# Designing a minibinder against a bacterial flavoprotein domain-containing protein

The site on this bacterial flavoprotein domain-containing protein poses a mixed chemical problem. A strand offers backbone hydrogen-bonding groups, while a neighboring helix and loops intersperse aliphatic and aromatic side chains with lysines. A binder has to cover the nonpolar surface without burying polar groups unpaired.

Target sequence: MRFDKFSFGFLQIDGSTYEHDVVIDHGEIRKRKKRPLSVEEDIPWKCHRLVVGTGAYGKLPVMKEVRRKAERHKVKLVILPTIKAIKALQQGSEDTNAILHVTC

Starting binder, 92 residues: SKVREVLFKIKEKLNKEDFLIFLAILGHEAKGVPFDFGLSLEEQFEKYVKYFSKYSVKELKEMLKSALVFVENAFSSEEKKMFKELVKEVLQ

Backbone model:
């Protein structure tokens, strides 16, 4: 998986353009709605590391219950602004899922 | 170019990753320069210098001041302090 470009509201992965938030689950990309990250959402927990990109300005709220659930599932939760999150994914992606917010 | 000098001063003070993130935040404010994960540091820097050369140094300094608000959640505590000191120095 190759990350190409990022701008406010715009993410390009493997030549495809996404103008919405994405979830990366075992290399598969799906859309998520722009909203705070909560345990009610279909979070891809089946990994040892979950990388959360909190947006261009790092403003995506991540609810405290998400952190608690990550601990219970023994998932390393990495929460970073989206550019830093993508850099972390580029450095290694073994058994790693991601949730990438692309606006604020 | 004075714009190049300002941006180079920032480049020299930040590590490579933080400088590229800073440029991306600055580019978002300008609405015209996507961050490109495939470019070398030098290529990305030159792209941003070329883009921002259409602005005066005064305009660039105002954008830098505005960008401080957006780095609040993008940088670590140590990086925030260093970046704030850098912007203060540049804004003189």
């Amino acid at each position: 998986m190759r990350f190409d470009k990022f701008s406010f509201g715009f993410l390009q992965i493997d030549g495809s353009t996404y103008e919405h938030d994405v979830v990366i689950d075992h290399g598969e990309i799906r859309k998520r709605k722009k909203r705070p990250l909560s345990v009610e959402e279909d979070i891809p927990w089946k990994c040892h590391r979950l990388v959360v990109g909190t947006g261009a300005y790092g403003k995506l709220p991540v609810m405290k219950e998400v952190r608690r659930k990550a601990e219970r599932h023994k998932v390393k939760l990495v929460i970073l602004p989206t550019i830093k999150a993508i850099k972390a994914l580029q450095q290694g992606s073994e058994d790693t899922n991601a949730i990438l917010h692309v606006t604020c | 170019s004075k714009v190049r000098e300002v941006l180079f001063k920032i480049k020299e003070k930040l590590n490579k990753e933080d400088f590229l993130i800073f440029l991306a935040i600055l580019g978002h404010e300008a609405k015209g320069v996507p961050f490109d994960f495939g470019l070398s540091l030098e290529e990305q820097f030159e792209k941003y210098v070329k883009y921002f050369s259409k602005y005066s140094v005064k305009e660039l300094k105002e954008m830098l001041k505005s960008a401080l608000v957006f780095v609040e959640n993008a940088f670590s505590s140590e990086e925030k302090k260093m970046f704030k000191e850098l912007v203060k120095e540049v804004l003189q």

At the outset, the binder's helix 2 lies against target Tyr57, Ile83 and Lys84. The following loop runs along the target strand at Asp4 to Phe6, and helix 4 reaches target Tyr57, Gly58 and Pro81. Every structure and outcome here is a computational prediction, with no laboratory measurement behind it. Each mutant is built from and compared with the best design so far, called the working design.

## Mutant 1

G38N/F70L is favored by the calculation and becomes the working design. In the binder loop, Gly38 only grazes target Asp4, whereas Asn38 hydrogen-bonds to the backbone of target Phe3. In helix 4, leucine rests on target Tyr57 as phenylalanine did. The new bond may outweigh the one lost between binder Ala74 and target Lys84, though neither swap is tested alone.

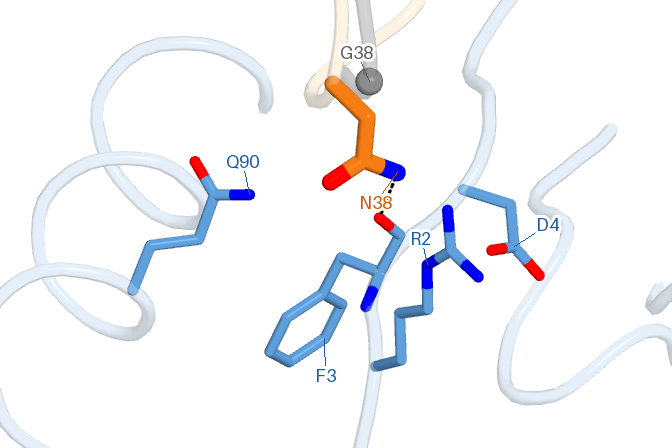
G38N near target Arg2, Phe3 and Asp4, with the old side chain gray, the new one orange and target residues blue. Dashes in these pictures mark polar contacts in a single prediction; a bond that most other predictions lack is treated as absent in the text.

## Mutant 2

With E17D/I21V/G27T/L70N, predicted binding is improved, and all four swaps carry forward. In helix 2, Thr27 reaches target Ile83 where glycine had no stable contact, Val21 keeps isoleucine's contact with target Lys84, and Asp17 loses glutamate's faint one. Asn70 merely brushes target Tyr57 and Lys59. Elsewhere, binder Phe75 settles against target Pro81 and Lys84, and binder Asn38 bonds to target Arg2, so the benefit may be partly indirect.

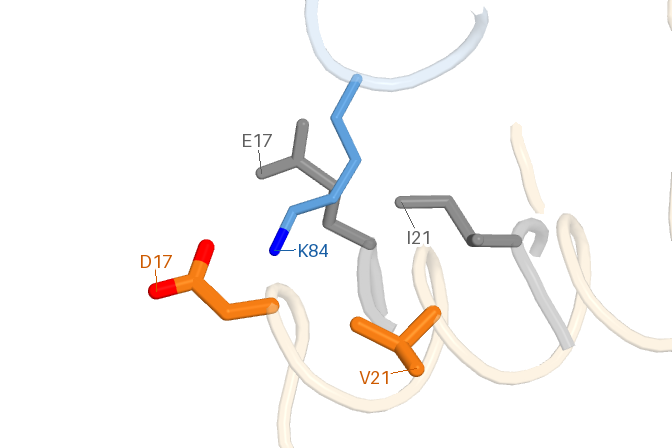
I21V and E17D beside target Lys84, with the old binder superimposed on the new pose.

## Mutant 3

I25A/N38L/Q44N improves the modelled interface and is adopted. In helix 2, Ala25 meets target Tyr57, which Ile25 was no longer steadily touching. Binder Asp17, Leu20 and Val21 gain contacts with target Lys84, Ile83 and Pro81, respectively, suggesting that a smaller side chain lets the helix seat differently. Several other contacts go, including the bond to target Arg2, as Leu38 only skims target Asp4. Position 44, in helix 3, stays off the interface.

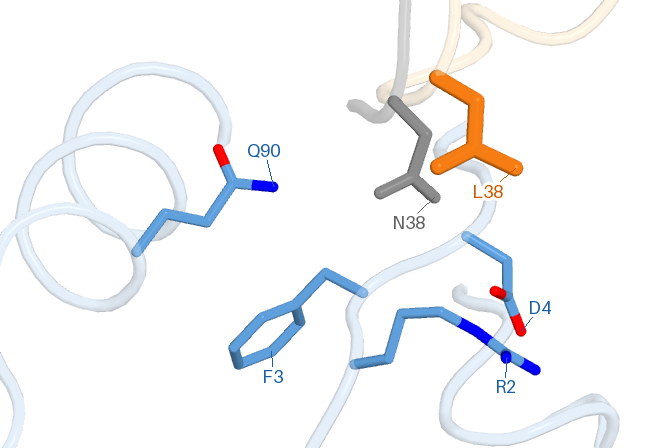
N38L near target Arg2, Phe3 and Asp4.

## Mutant 4

L20Q/F37Y/V71D is strongly disfavored by the calculation, which finds no reliable binding arrangement. In the working design, Leu20 covers target Ile83 and Lys87, and Val71 in helix 4 touches target Tyr57. Loop residue Phe37 fills a pocket lined by target Phe3 to Phe6, Ile83, Ile86 and Lys87. All three swaps bring polar groups to nonpolar contacts, a plausible cost that cannot be assigned to any one of them.

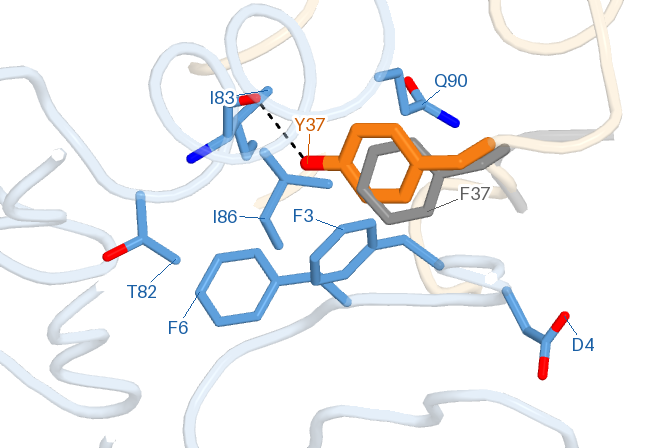
F37Y among target Phe3, Phe6, Ile83 and Ile86.

## Mutant 5

For L20A/F37K, predicted binding is sharply reduced, and the binder's placement is uncertain. Alanine shortens the side chain covering target Ile83, while lysine brings a positive charge to a largely nonpolar pocket flanked by target Lys5 and Lys87. Either could be costly.

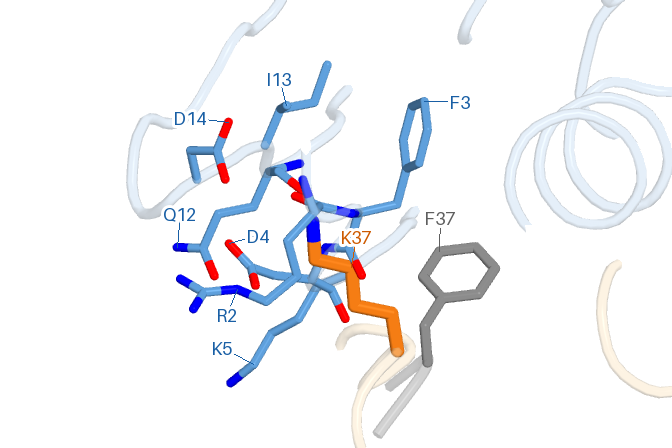
F37K near target Phe3, Asp4 and Lys5, with the mutant superimposed on the earlier pose.

## Mutant 6

F37N/L38F leaves predicted binding essentially unchanged and is not kept. Asn37 gives up the ring's packing but retains the backbone pairing with target Asp4, and it hydrogen-bonds to target Lys87, Gln90 and the Phe3 backbone. Phe38 lies against target Arg2 and Asp4, where leucine made little contact. These gains may together offset the missing ring.

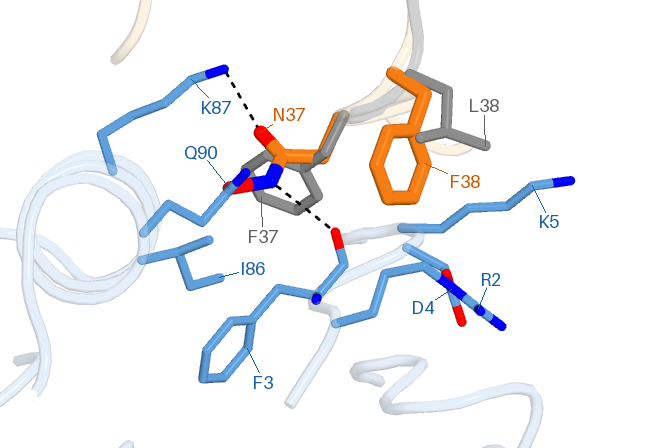
F37N and L38F near target Arg2, Phe3, Asp4, Lys87 and Gln90.

## Mutant 7

With A25Y/F35W/N70F/V71I, the modelled interface deteriorates badly. Tyr25 hardly reaches target Tyr57, although Phe70 and Ile71 maintain helix 4's contacts with it. In the loop, Trp35 keeps the backbone bond to target Phe6 but loses phenylalanine's contact with target Ile83. Binder Ala24 also leaves target Phe6, and Thr27 loses a bond to the target Phe8 backbone. Four larger side chains may hold helix 2 away from the surface.

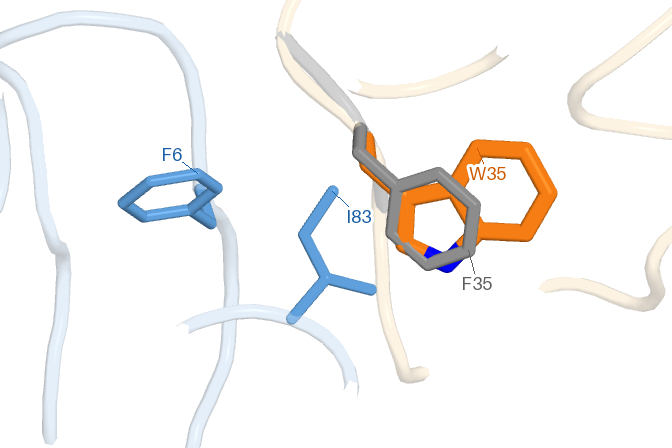
F35W beside target Phe6 and Ile83.

## Mutant 8

D17Q/A24G makes no appreciable difference to predicted binding, so the working design stands. Gln17 lies against target Lys84 as aspartate did, suggesting that the negative charge is dispensable. Removing the Ala24 methyl group leaves only glancing contact with target Phe6, Ala56 and Ile83, while binder Phe37 gains target Gln90.

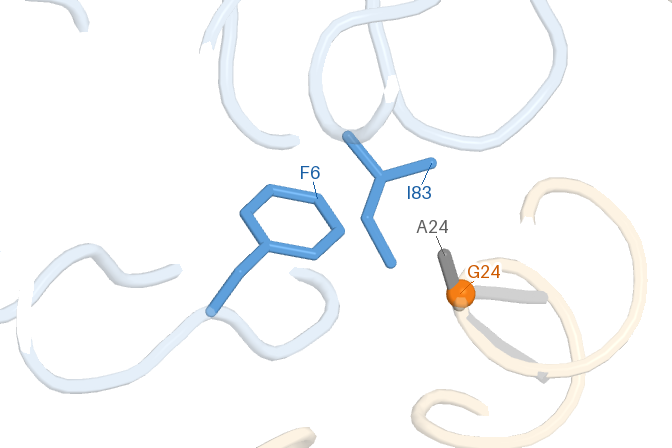
A24G beside target Phe6 and Ile83.

## Mutant 9

L20K/F37E is heavily disfavored by the calculation and yields no dependable pose. Lysine replaces the leucine next to target Lys87, risking repulsion. Glutamate replaces the ring in the pocket, where it would have to shed water close to target Asp4. Both charged replacements for Phe37 come with a swap at binder position 20, so their own cost is unresolved.

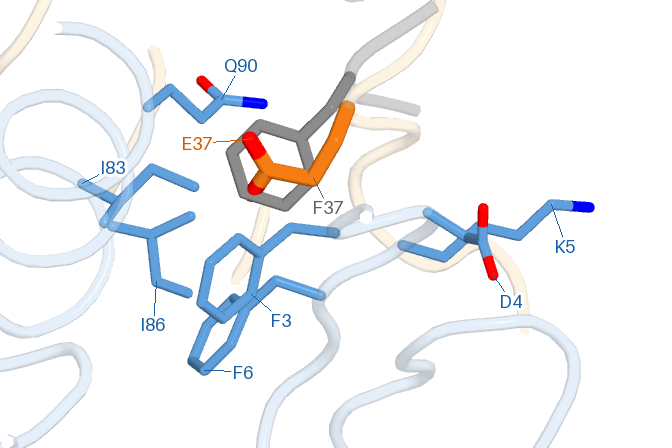
F37E near target Phe3, Asp4, Phe6 and Ile86, with the mutant superimposed on the earlier pose.

## Mutant 10

For L20Q/L38F, predicted binding is about the same, and neither swap is retained. Gln20 keeps leucine's contact with target Ile83 but loses Lys87, and Phe38 again lies on target Arg2 and Asp4. Binder Asp17 and Asp18 form salt bridges with target Lys87 and Lys84, respectively, while some packing is lost. Since glutamine is tolerated here, it is unlikely to explain mutant 4 alone.

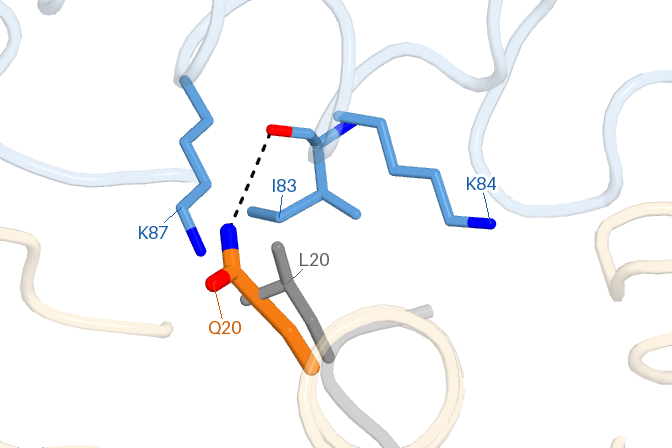
L20Q beside target Ile83, Lys84 and Lys87.

## Mutant 11

D17K/L20Q/D36S greatly reduces predicted binding, leaving no trustworthy model of the complex. Lys17 reverses the charge beside target Lys84, and Ser36 removes a loop carboxylate that lightly touched target Asp4 and Lys5. Given the tolerance of Gln20 in mutant 10, a likely explanation is that the binder becomes too positive for this lysine-rich surface.

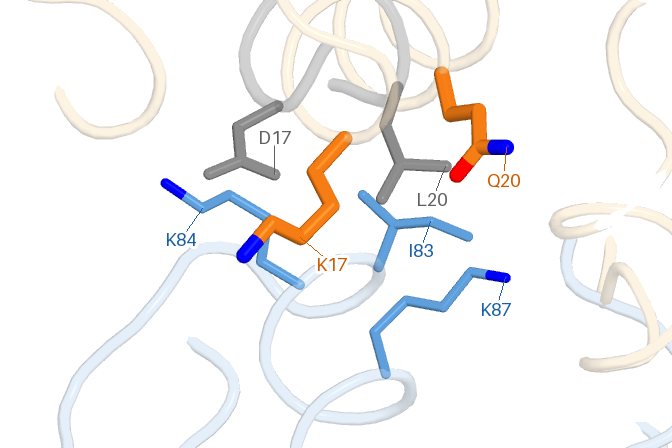
L20Q and D17K near target Ile83, Lys84 and Lys87, with the mutant superimposed on the earlier pose.

## Mutant 12

I10F/S76E is favored by the calculation and gives the new working design. Neither position 10, in helix 1, nor position 76, in a loop, holds a contact with the target before or after. Elsewhere, binder Leu20 gains target Lys84, His28 regains target Tyr57, and Asn70 meets target Lys59. Altered internal packing or added negative charge could be responsible, but the contacts do not establish a cause.

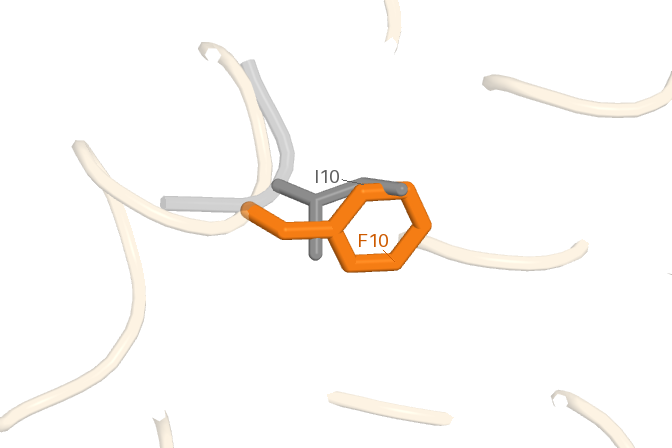
I10F, with no target residue close enough to be drawn.

## Mutant 13

With F37L/L38V, predicted binding is effectively unchanged, and the working design stays. Leu37 preserves the backbone pairing with target Asp4 and touches Phe3, Asp4, Lys5 and Ile86, but no longer Phe6, Ile83 or Lys87. Val38 is as peripheral as leucine was, and binder His28 loses target Tyr57. The pocket appears to accept a smaller, aliphatic occupant.

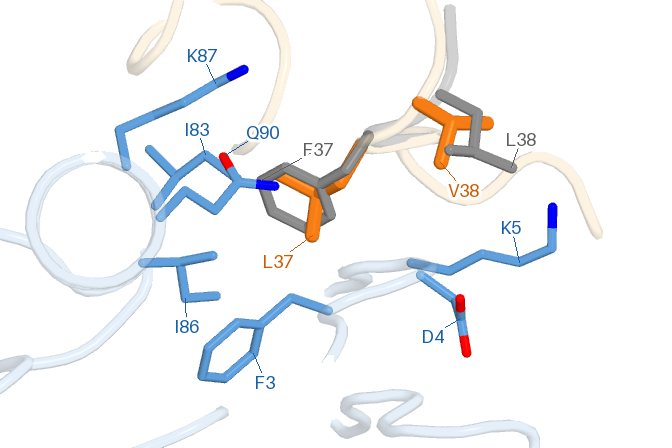
F37L and L38V near target Phe3, Asp4, Lys5 and Ile86.

## Mutant 14

A25L/V71M is disfavored by the calculation and is dropped. Leu25 adds target Ala56 to alanine's contact with Tyr57, but Met71 loses valine's hold on that tyrosine. Binder Asn73 also loses its bond to the target Tyr57 backbone, Asn70 leaves target Lys59, and Leu20 leaves target Lys84. As in mutant 7, extra bulk around the tyrosine may displace the helices.

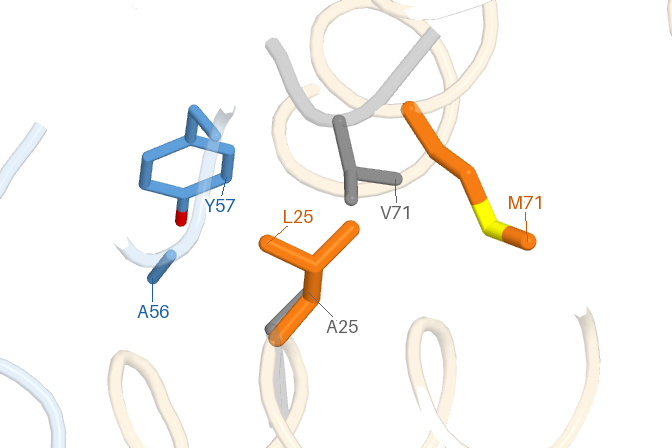
A25L and V71M beside target Ala56 and Tyr57.

## Mutant 15

Under L20T/T27Y/F35Y/L38I, the modelled interface deteriorates severely. Thr20 keeps target Ile83 and Lys87 but loses Lys84. Tyr27 forfeits threonine's bond to the target Phe8 backbone and only skims Phe6 and Ser7. Tyr35 retains its backbone pairing but trades target Ile83 for Lys87, while Ile38 remains marginal. Binder Ala24 and Ala25 lose target Phe6 and Tyr57, consistent with helix 2 being lifted.

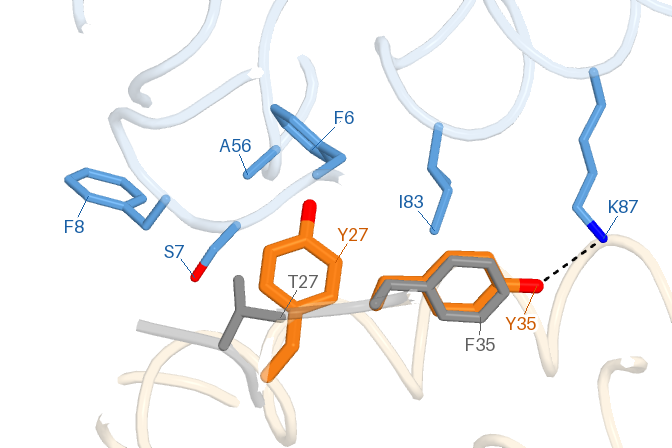
F35Y and T27Y near target Phe6, Ser7, Phe8, Ile83 and Lys87.

## Mutant 16

F37Y/A74Y reduces predicted binding by a wide margin, despite new hydrogen bonds. Tyr37 stays in the pocket and bonds to target Gln90 and the Ile83 backbone, but stops packing against Phe3 and Ile83. In helix 4, Tyr74 extends alanine's contacts with target Tyr57 and Pro81 to Ile83 and Ala56, bonding to the latter's backbone. Meanwhile, binder Asp17, Leu20 and Val21 all lose target Lys84. The larger side chains may pry that end of helix 2 away.

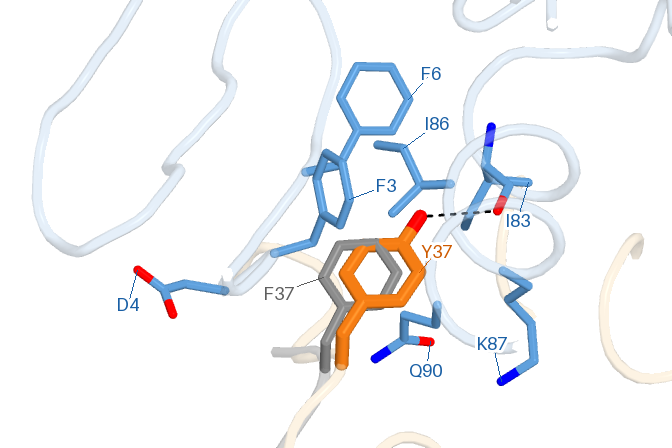
F37Y among target Phe3, Phe6, Ile83, Lys87 and Gln90.

## Mutant 17

L20M/A24R/L38R is strongly disfavored by the calculation, with no credible docking arrangement. Methionine keeps position 20 nonpolar, but arginine replaces the small Ala24 nestled against target Phe6 and Ile83. Arg38 adds a second positive charge at the edge of the site, near target Arg2. Crowding and repulsion are both plausible causes.

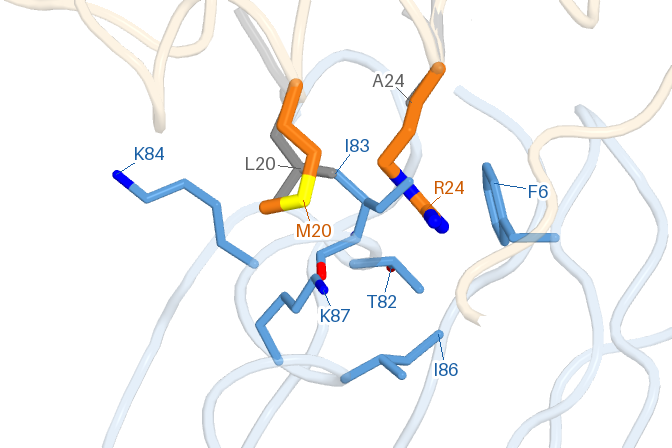
A24R and L20M near target Phe6, Ile83, Lys84 and Lys87, with the mutant superimposed on the earlier pose.

## The final design

Mutant 12 is the overall best, carrying I10F/E17D/I21V/I25A/G27T/N38L's position as leucine (G38L), together with Q44N/F70N/S76E. Its interface is modelled with confidence, and its predicted binding is far better than that of the starting binder.

Final sequence: SKVREVLFKFKEKLNKDDFLVFLAALTHEAKGVPFDFLLSLEENFEKYVKYFSKYSVKELKEMLKSALVNVENAFESEEKKMFKELVKEVLQ

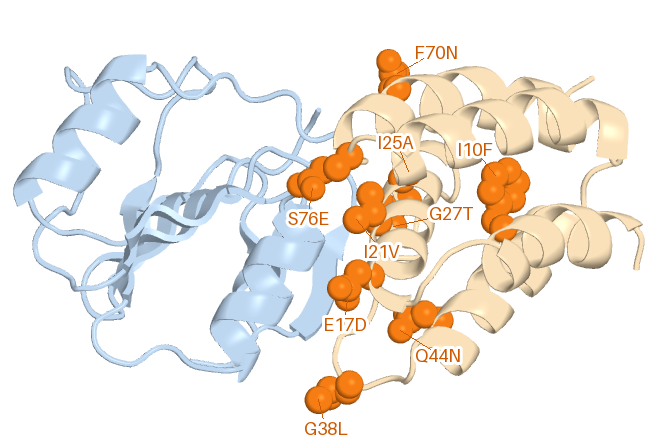
The final complex, with the target pale blue, the binder pale orange and side chains that differ from the start as orange spheres.

## What this target wants

The predictions favor a binder loop that pairs with the target strand through the backbones of positions 35 and 37. Phenylalanine suits both. Leucine or asparagine at 37 is tolerated alongside a swap at 38, whereas tyrosine, lysine and glutamate appear there only in strongly disfavored mutants.

On helix 2, the favored design uses aliphatic Leu20 and Val21 against target Pro81, Ile83 and the lysine stems, with small side chains at 24 and 25. Thr27 and His28 supply hydrogen bonds to target Phe8 and Tyr57. On helix 4, compact Val71 and Ala74 flank target Tyr57, while Asn70 and Asn73 bond to its loop.

The calculations argue against extra bulk at binder positions 24, 25, 27, 35, 71 and 74, and against added positive charge facing the target's lysines. Because swaps always come in groups, these preferences are inferences from combinations.